The surface that the nanobody covered on its target, a DUF3888 domain-containing protein from Bacillaceae, had two parts: a helix rich in aromatic and aliphatic side chains, and a more polar patch of loop and helix beside it. All structures and binding outcomes here were computed, not measured.

Target sequence: MKMGKKDVIEEKLLRFAAPNLYQKMVDVFSSYNIHSYDIYATVVKQEKGYDLTLRFSQSFSQSVTAFVSFEQAKNPDEEVTSFLKETAEKCKNQLISDYYKMIKL

Starting nanobody: EVQLVESGGGLVQPGGSLTLSCAASGFTAGDSLVAWYRQAPGKKRELVAGVLRYDGALYMDSVKGRFTISRDNAKNSVYLQMNSLRAEDTAVYYCAAAVPGKGPRSYWGQGTLVTVSS

Computed backbone of the complex, before any changes:
Amino acid sequence: MKMGKKDVIEEKLLRFAAPNLYQKMVDVFSSYNIHSYDIYATVVKQEKGYDLTLRFSQSFSQSVTAFVSFEQAKNPDEEVTSFLKETAEKCKNQLISDYYKMIKL
Amino acid sequence: EVQLVESGGGLVQPGGSLTLSCAASGFTAGDSLVAWYRQAPGKKRELVAGVLRYDGALYMDSVKGRFTISRDNAKNSVYLQMNSLRAEDTAVYYCAAAVPGKGPRSYWGQGTLVTVSS
């Protein structure tokens, strides 16, 4: 029955579900000196692609989400690369903000 | 008692190198938010580099490629390797931590002076 499928929304690790996209994320974030373990990347499979969620910051309190087609997951294009760069910049800025809060504490 | 003690500062010529050490006691540095900051005379204190979880690091653009932050959990210490030093790197360098379970306060060392002079 359709109700059973809707009750099980399976979030999977990006590394296992879409290895080429994962490697692209690693490459982009490494240029910002952000290790892949500091990003919690998951996907939910949809009809024509993935809903990709990247979580970052202390306690993974910040997140961004984007849809990525199956073709983009296999062959990351400029749209995906731009999204990853924008996310890495947000992560860097949030981490900088977190460290500057220590001066005021 | 939480304590941070910096060491390794000194006088060095431009292009030279220094290693700064931050020895932590009274808390586990590997479980804490730890970073290096610096303050030049007449300037605001600024972030230099921070240790991320899982071996990652954050560097400000002014030091990227020249400085390396690292952690030694066995010695409960954080280090800053500074290479290709420039006159503008002259500052008092501080190690600081935000410690889980110790409230919203941050903890600071007394600082170690780095002078880069010809």

Residues were numbered sequentially along each chain, not by an antibody scheme. At the outset, binder Leu33, Ala35, Tyr37, Leu47 and Leu58 gathered around target Tyr99, while CDR2 reached target Asp38 and CDR3 lay against target Met102. Each step made swaps in the parent sequence, meaning the best design up to that point.

## Step 1: L58H/P104L

The predicted interaction between the target and the L58H/P104L variant suffered. Binder Leu58, in CDR2, had rested on target Leu95, Ile96 and Tyr99, whereas Pro104, in CDR3, only grazed target Leu105. Polar histidine may have suited that greasy patch poorly, but the variant could not be placed reliably, and neither swap was kept.

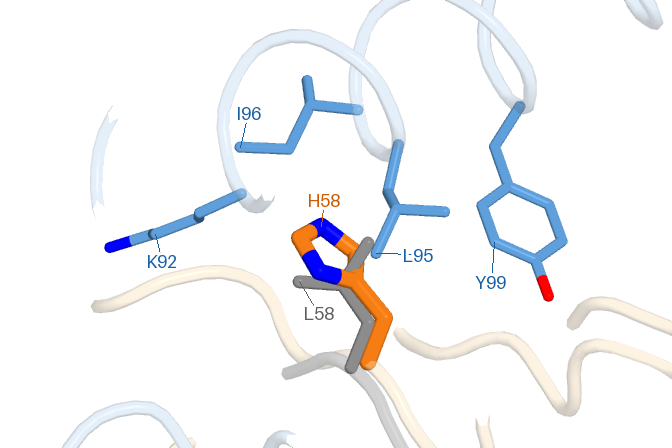
L58H overlaid on the parent's pose near target Leu95, Ile96 and Tyr99, with the old side chain gray, the new one orange and target residues blue. Only one of the repeated predictions is pictured each time, with dashes for its possible hydrogen bonds; a bond that most other predictions lack is treated as absent in the text.

## Step 2: L33F/R53S

Modelled binding strength for L33F/R53S seemed lower than for the parent sequence, which stayed in place. CDR1 Leu33 had touched target Tyr99 and Met102, and CDR2 Arg53 had hydrogen-bonded to target Asp38 through its backbone. Serine could in principle make the same bond, and without a dependable pose the loss went unexplained.

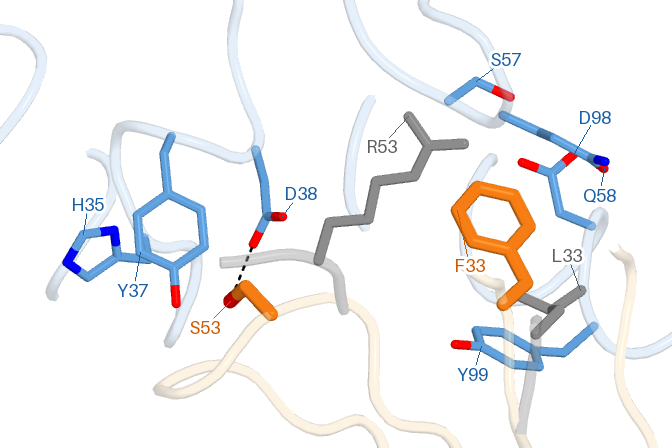
L33F/R53S with target Tyr37, Asp38, Gln58 and Tyr99.

## Step 3: L52N/L58I

With L52N/L58I included, the binder was expected to underperform the parent sequence. Both CDR2 leucines had leaned on target Leu95, and binder Leu52 also met target Asp38. Asparagine may have given up useful nonpolar contact, but the variant's position was uncertain and the swaps could not be judged separately. The pair was dropped.

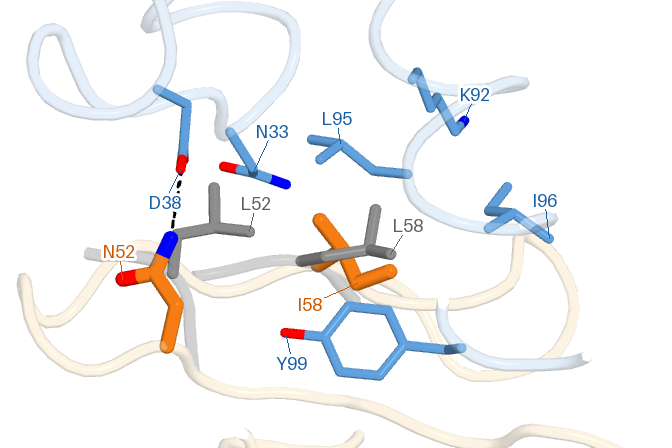
L52N/L58I with target Asp38, Leu95, Ile96 and Tyr99.

## Step 4: L33W/L52Y

L33W/L52Y was predicted to make a much looser binder than the parent sequence, and was discarded. Binder Leu33 had fitted against target Tyr99 and Met102, and binder Leu52 against target Asp38 and Leu95. No trustworthy pose emerged, though large, rigid rings could plausibly have crowded spaces that accommodated leucine.

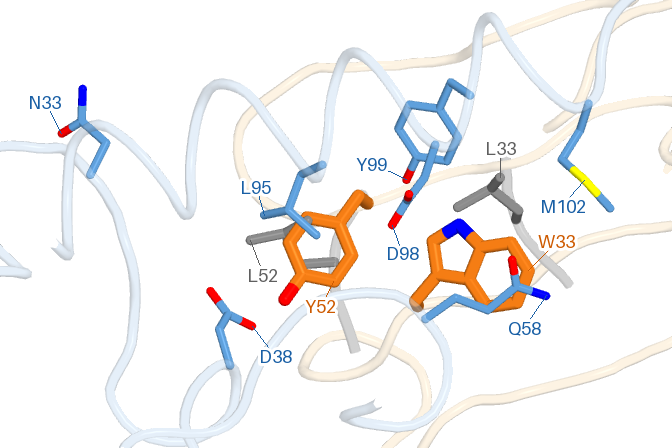
L33W/L52Y with target Asp38, Leu95, Tyr99 and Met102.

## Step 5: L58Y/S106I

The computed interaction of the L58Y/S106I variant with the target weakened, so the parent sequence stood. CDR3 Ser106 had hydrogen-bonded to the backbone of target Met102 and Leu105, which an isoleucine side chain cannot do. Tyrosine at binder position 58 also brought more bulk to the target helix. Either might have hurt, but the new contacts could not be established.

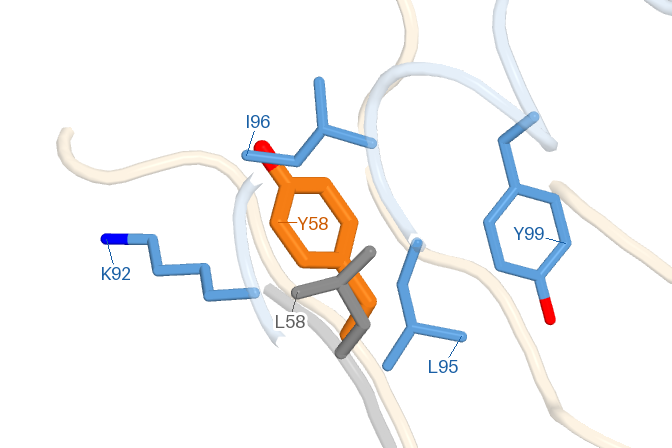
L58Y overlaid on the parent's pose near target Lys92, Leu95, Ile96 and Tyr99.

## Step 6: V34F/S106F

Predicted binding for V34F/S106F came out below that of the parent sequence, and both swaps were left behind. CDR1 Val34 had only brushed target Tyr99, while binder Ser106 had bonded to the target backbone. The variant lacked a convincing pose, although losing the serine hydroxyl was again a possible cost.

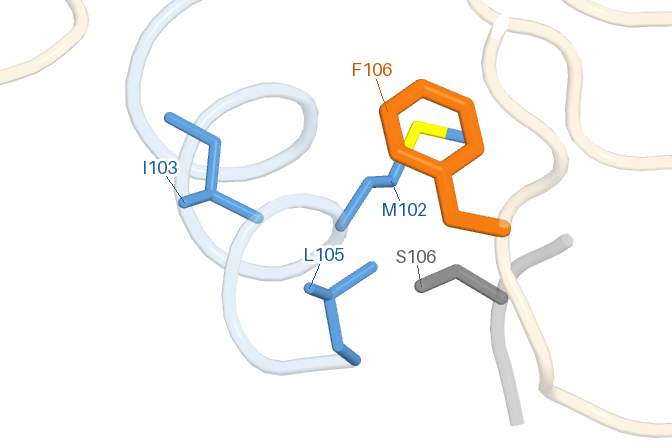
S106F with target Met102, Ile103 and Leu105.

## Step 7: G56S/L58I

Carrying G56S/L58I, the binder was expected to outbind the parent sequence, and it became the new parent. CDR2 Gly56 had scarcely reached target His35 and Asp38. Serine there packed against target Ile34 and Asp38, and hydrogen-bonded to both Asp38 and the His35 backbone. Binder Ile58 preserved the leucine's contacts on the helix, while binder Tyr59 lost its packing against target Asn33.

A small hydroxyl side chain suits a patch offering a carboxylate and exposed backbone, so serine seemed a plausible contributor, although it was not tested alone.

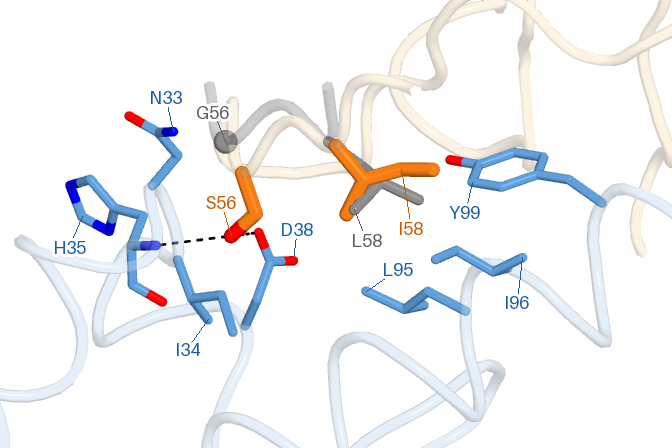
G56S/L58I with target Ile34, His35, Asp38, Leu95, Ile96 and Tyr99.

## Step 8: V34T/V51I

V34T/V51I likely made a tighter binder, according to the prediction, and both swaps were carried forward. Binder Thr34 stayed at the fringe of target Tyr99, and CDR2 Ile51 kept the valine's backbone hydrogen bond to it. Neighbouring binder Leu52 gained contact with the same tyrosine. That suggested a small adjustment of the loop, since the swapped residues' own contacts did not explain the gain.

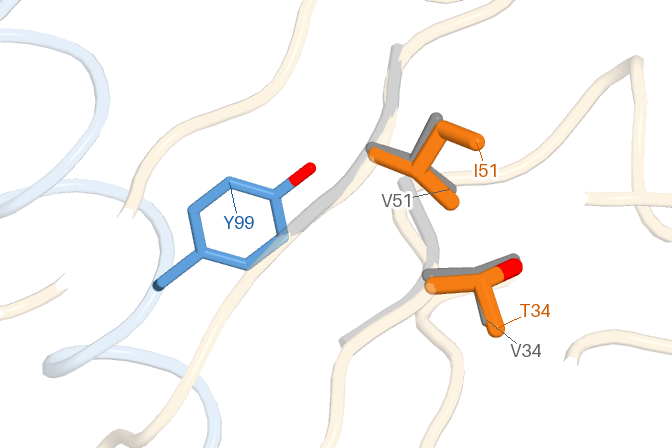
V34T/V51I with target Tyr99.

## Step 9: A35L/A96Y

The modelled interaction between the target and the A35L/A96Y variant suffered badly, and the alanines were retained. CDR1 Ala35 had sat against target Tyr99, and CDR3 Ala96 had just reached target Met102. The variant could not be positioned with confidence. The small alanines may have left room for these protruding target side chains that leucine and tyrosine took away.

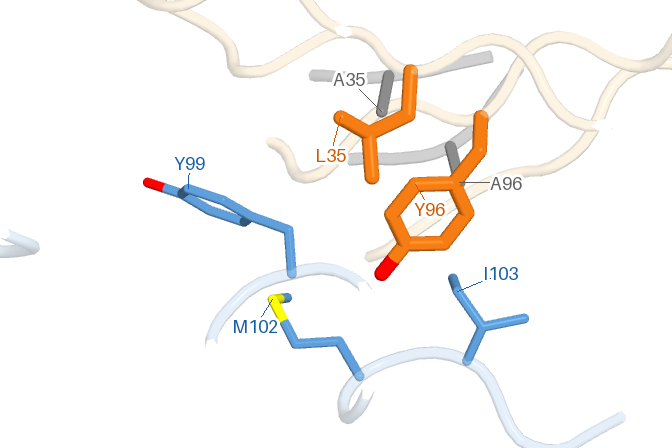
A35L/A96Y with target Tyr99, Met102 and Ile103.

## Step 10: L33R/T34S

Computed binding strength for L33R/T34S seemed level with the parent sequence, which was kept. Binder Leu33 by now touched target Gln58, Tyr99 and Met102. Arginine held on to Gln58 and Tyr99, perhaps through its aliphatic stem, but lost Met102. Binder Ser34 gained a backbone hydrogen bond to target Tyr99, and binder Ile58 traded contact with target Lys92 for Tyr99. These changes may have cancelled out.

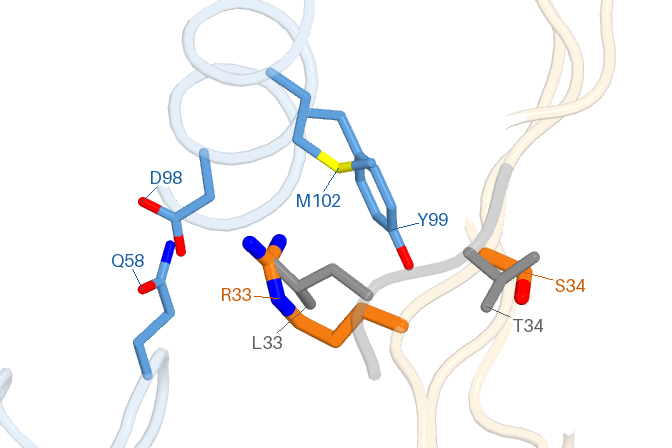
L33R/T34S with target Gln58, Asp98, Tyr99 and Met102.

## Step 11: L33Y/Y59T

With L33Y/Y59T in place, the binder was expected to track the parent sequence closely, and the pair was not adopted. Binder Tyr33 gave up target Met102 but kept Gln58 and Tyr99, adding hydrogen bonds to the backbone of target Ser57 and Gln58. In CDR2, Thr59 lost the tyrosine's faint contact with target Asn33. A ring could evidently fit at binder position 33, so aromatic character alone did not explain steps 2 and 4.

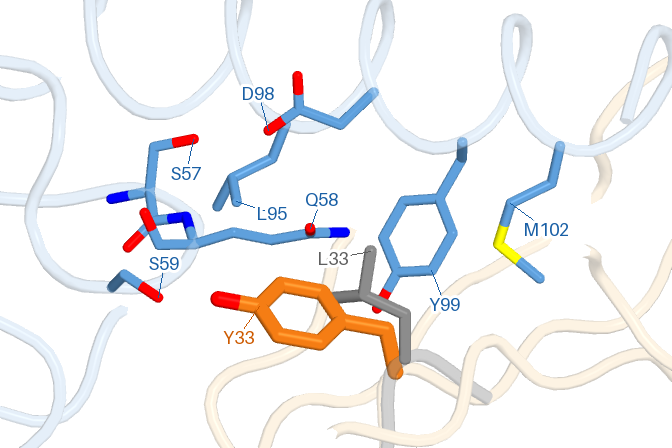
L33Y with target Ser57, Gln58, Tyr99 and Met102.

## Step 12: T34V/P104Q

T34V/P104Q was predicted to make the binder neither tighter nor looser, leaving the parent sequence unchanged. Before and after, binder position 34 only skimmed target Tyr99, as binder position 104 did target Leu105. Restoring valine at no apparent cost hinted that V51I had mattered more in step 8, though the accompanying P104Q left this uncertain.

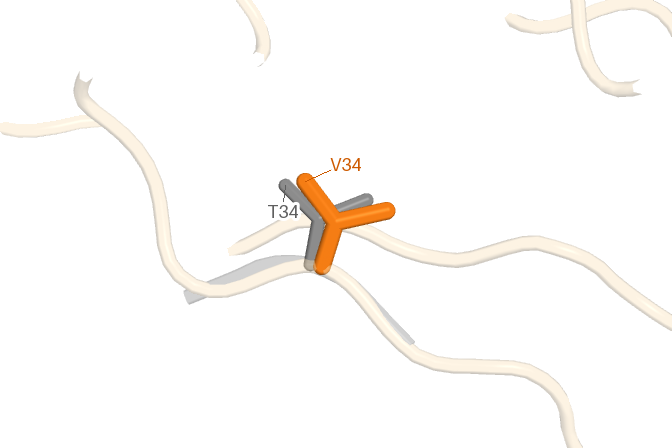
T34V, with no target residue near enough to be drawn.

## Step 13: A35V/Y59L

For the A35V/Y59L variant, the predicted interaction with the target deteriorated sharply, and the swaps were rejected. Binder Tyr59 had made only glancing contact with target Asn33, whereas binder Ala35 lay directly against target Tyr99. No reliable pose was found. Both variants that enlarged Ala35 fared very poorly, which suggested a tight space, although each carried a second swap.

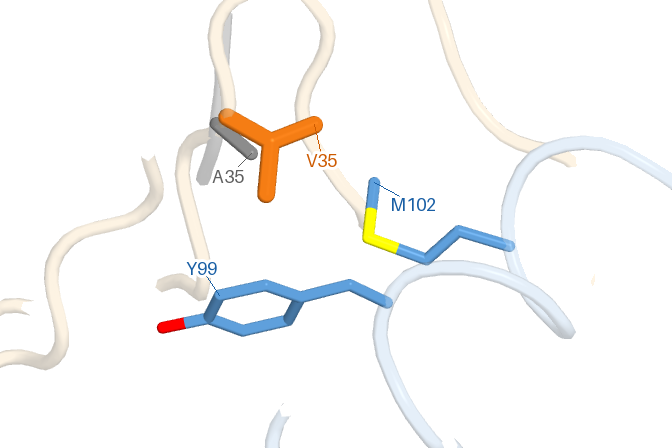
A35V with target Tyr99 and Met102.

## Step 14: L52I/A57T

Modelled binding strength for L52I/A57T seemed higher than for the parent sequence, which it replaced. Binder Ile52 still met target Asp38 and Leu95 but no longer Tyr99, and binder Thr57 kept the alanine's backbone-to-backbone hydrogen bond with target Asn33. Nearby, binder Ile58 exchanged target Lys92 for Tyr99, and binder Tyr54 let go of target His35. Both new residues branch at the beta carbon and may have steadied CDR2, but the contacts gave no clear explanation.

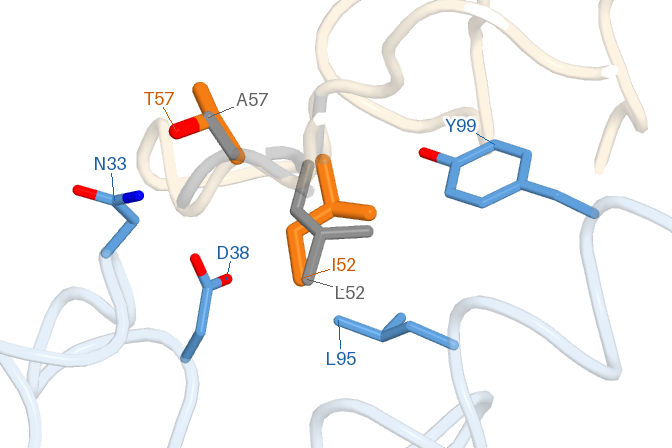
L52I/A57T with target Asn33, Asp38, Leu95 and Tyr99.

## Step 15: A98I/S106Y

With A98I/S106Y included, the binder was expected to fall far short of the parent sequence, so neither swap survived. Both CDR3 positions still packed against target Met102, which binder Tyr37 now touched too, and binder Tyr106 also reached target Leu105. However, the serine's hydrogen bond to the target Met102 backbone disappeared. Extra packing apparently could not offset that loss, or the added bulk strained the fit.

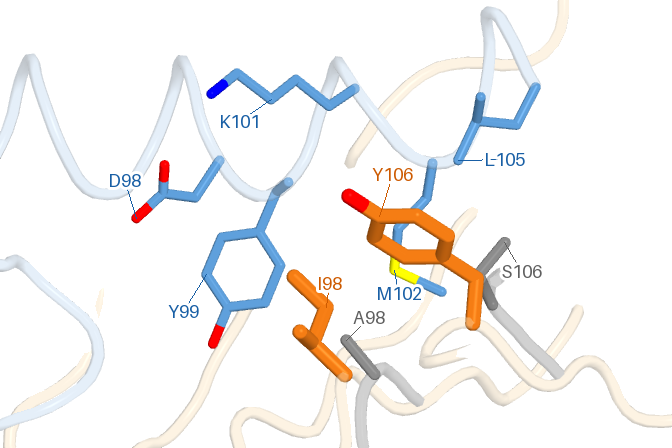
A98I/S106Y with target Tyr99, Met102 and Leu105.

## Step 16: I52T/G101S

I52T/G101S likely gave a tighter binder in the prediction, and became the parent sequence. Binder Thr52 retained packing against target Asp38 and Leu95 and added a hydrogen bond to Asp38. Its methyl and hydroxyl groups seemed suited to this border between nonpolar and charged surface. CDR3 position 101 made no lasting target contact as glycine or serine, though an indirect effect remained possible.

Elsewhere, binder Leu47 picked up target Ile96 and binder Tyr54 regained target His35. Binder Tyr54 and Ser56 lost their backbone bonds to target Asp38, and the serine also lost its packing there.

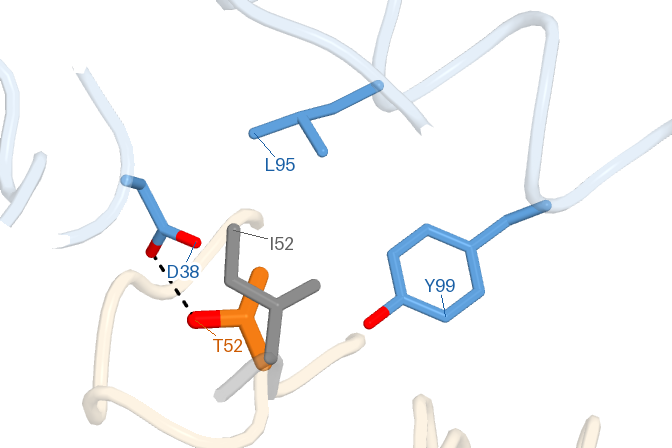
I52T with target Asp38, Leu95 and Tyr99.

## Step 17: Y54N/D55K

The computed interaction between the target and the Y54N/D55K variant was essentially unaffected, and the parent sequence remained. In CDR2, Asn54 kept the tyrosine's contact with target Tyr37 and Asp38, lost target His35, and hydrogen-bonded to Asp38. Binder Asp55 had hardly touched target Asn33, and lysine found no stable partner. Binder Thr52 stopped packing against target Asp38, so the new bond may simply have balanced lost packing.

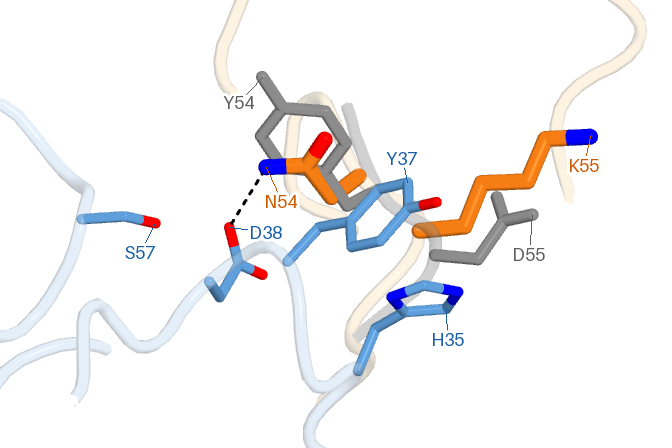
Y54N/D55K with target His35, Tyr37 and Asp38.

## What this target wanted

The best design came from step 16. It carried V34T/V51I/L52T/G56S/A57T/L58I/G101S relative to the start, and was predicted to bind far better, with a confidently modelled interface.

Final nanobody: EVQLVESGGGLVQPGGSLTLSCAASGFTAGDSLTAWYRQAPGKKRELVAGITRYDSTIYMDSVKGRFTISRDNAKNSVYLQMNSLRAEDTAVYYCAAAVPSKGPRSYWGQGTLVTVSS

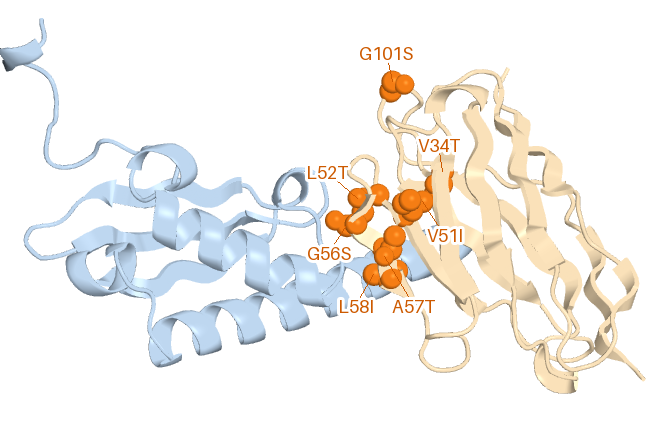
The final complex, with the target pale blue, the binder pale orange and side chains that differ from the start as orange spheres.

The predictions favored a close, largely hydrophobic fit around target Tyr99, supplied by binder Leu33, Ala35, Tyr37, Leu47 and Ile58 and supported by backbone hydrogen bonds from binder Thr34 and Ile51. The binder's framework extended this surface, with Leu47 and Met60 on target Tyr100, and Tyr37 and Trp108 on target Ile103. At the polar patch, they favored small hydroxyl side chains at binder positions 52 and 56, both bonding to target Asp38.

They also favored keeping binder Ala35, Ala96, Ala98 and Ser106 small, with the serine bonded to the backbone of target Met102. Binder positions 33, 54, 55 and 59 tolerated some variety without predicted gain. Although paired swaps left individual blame uncertain, the changes to avoid appeared to be rings at binder positions 52 and 58 and, above all, extra bulk at binder positions 35 and 106.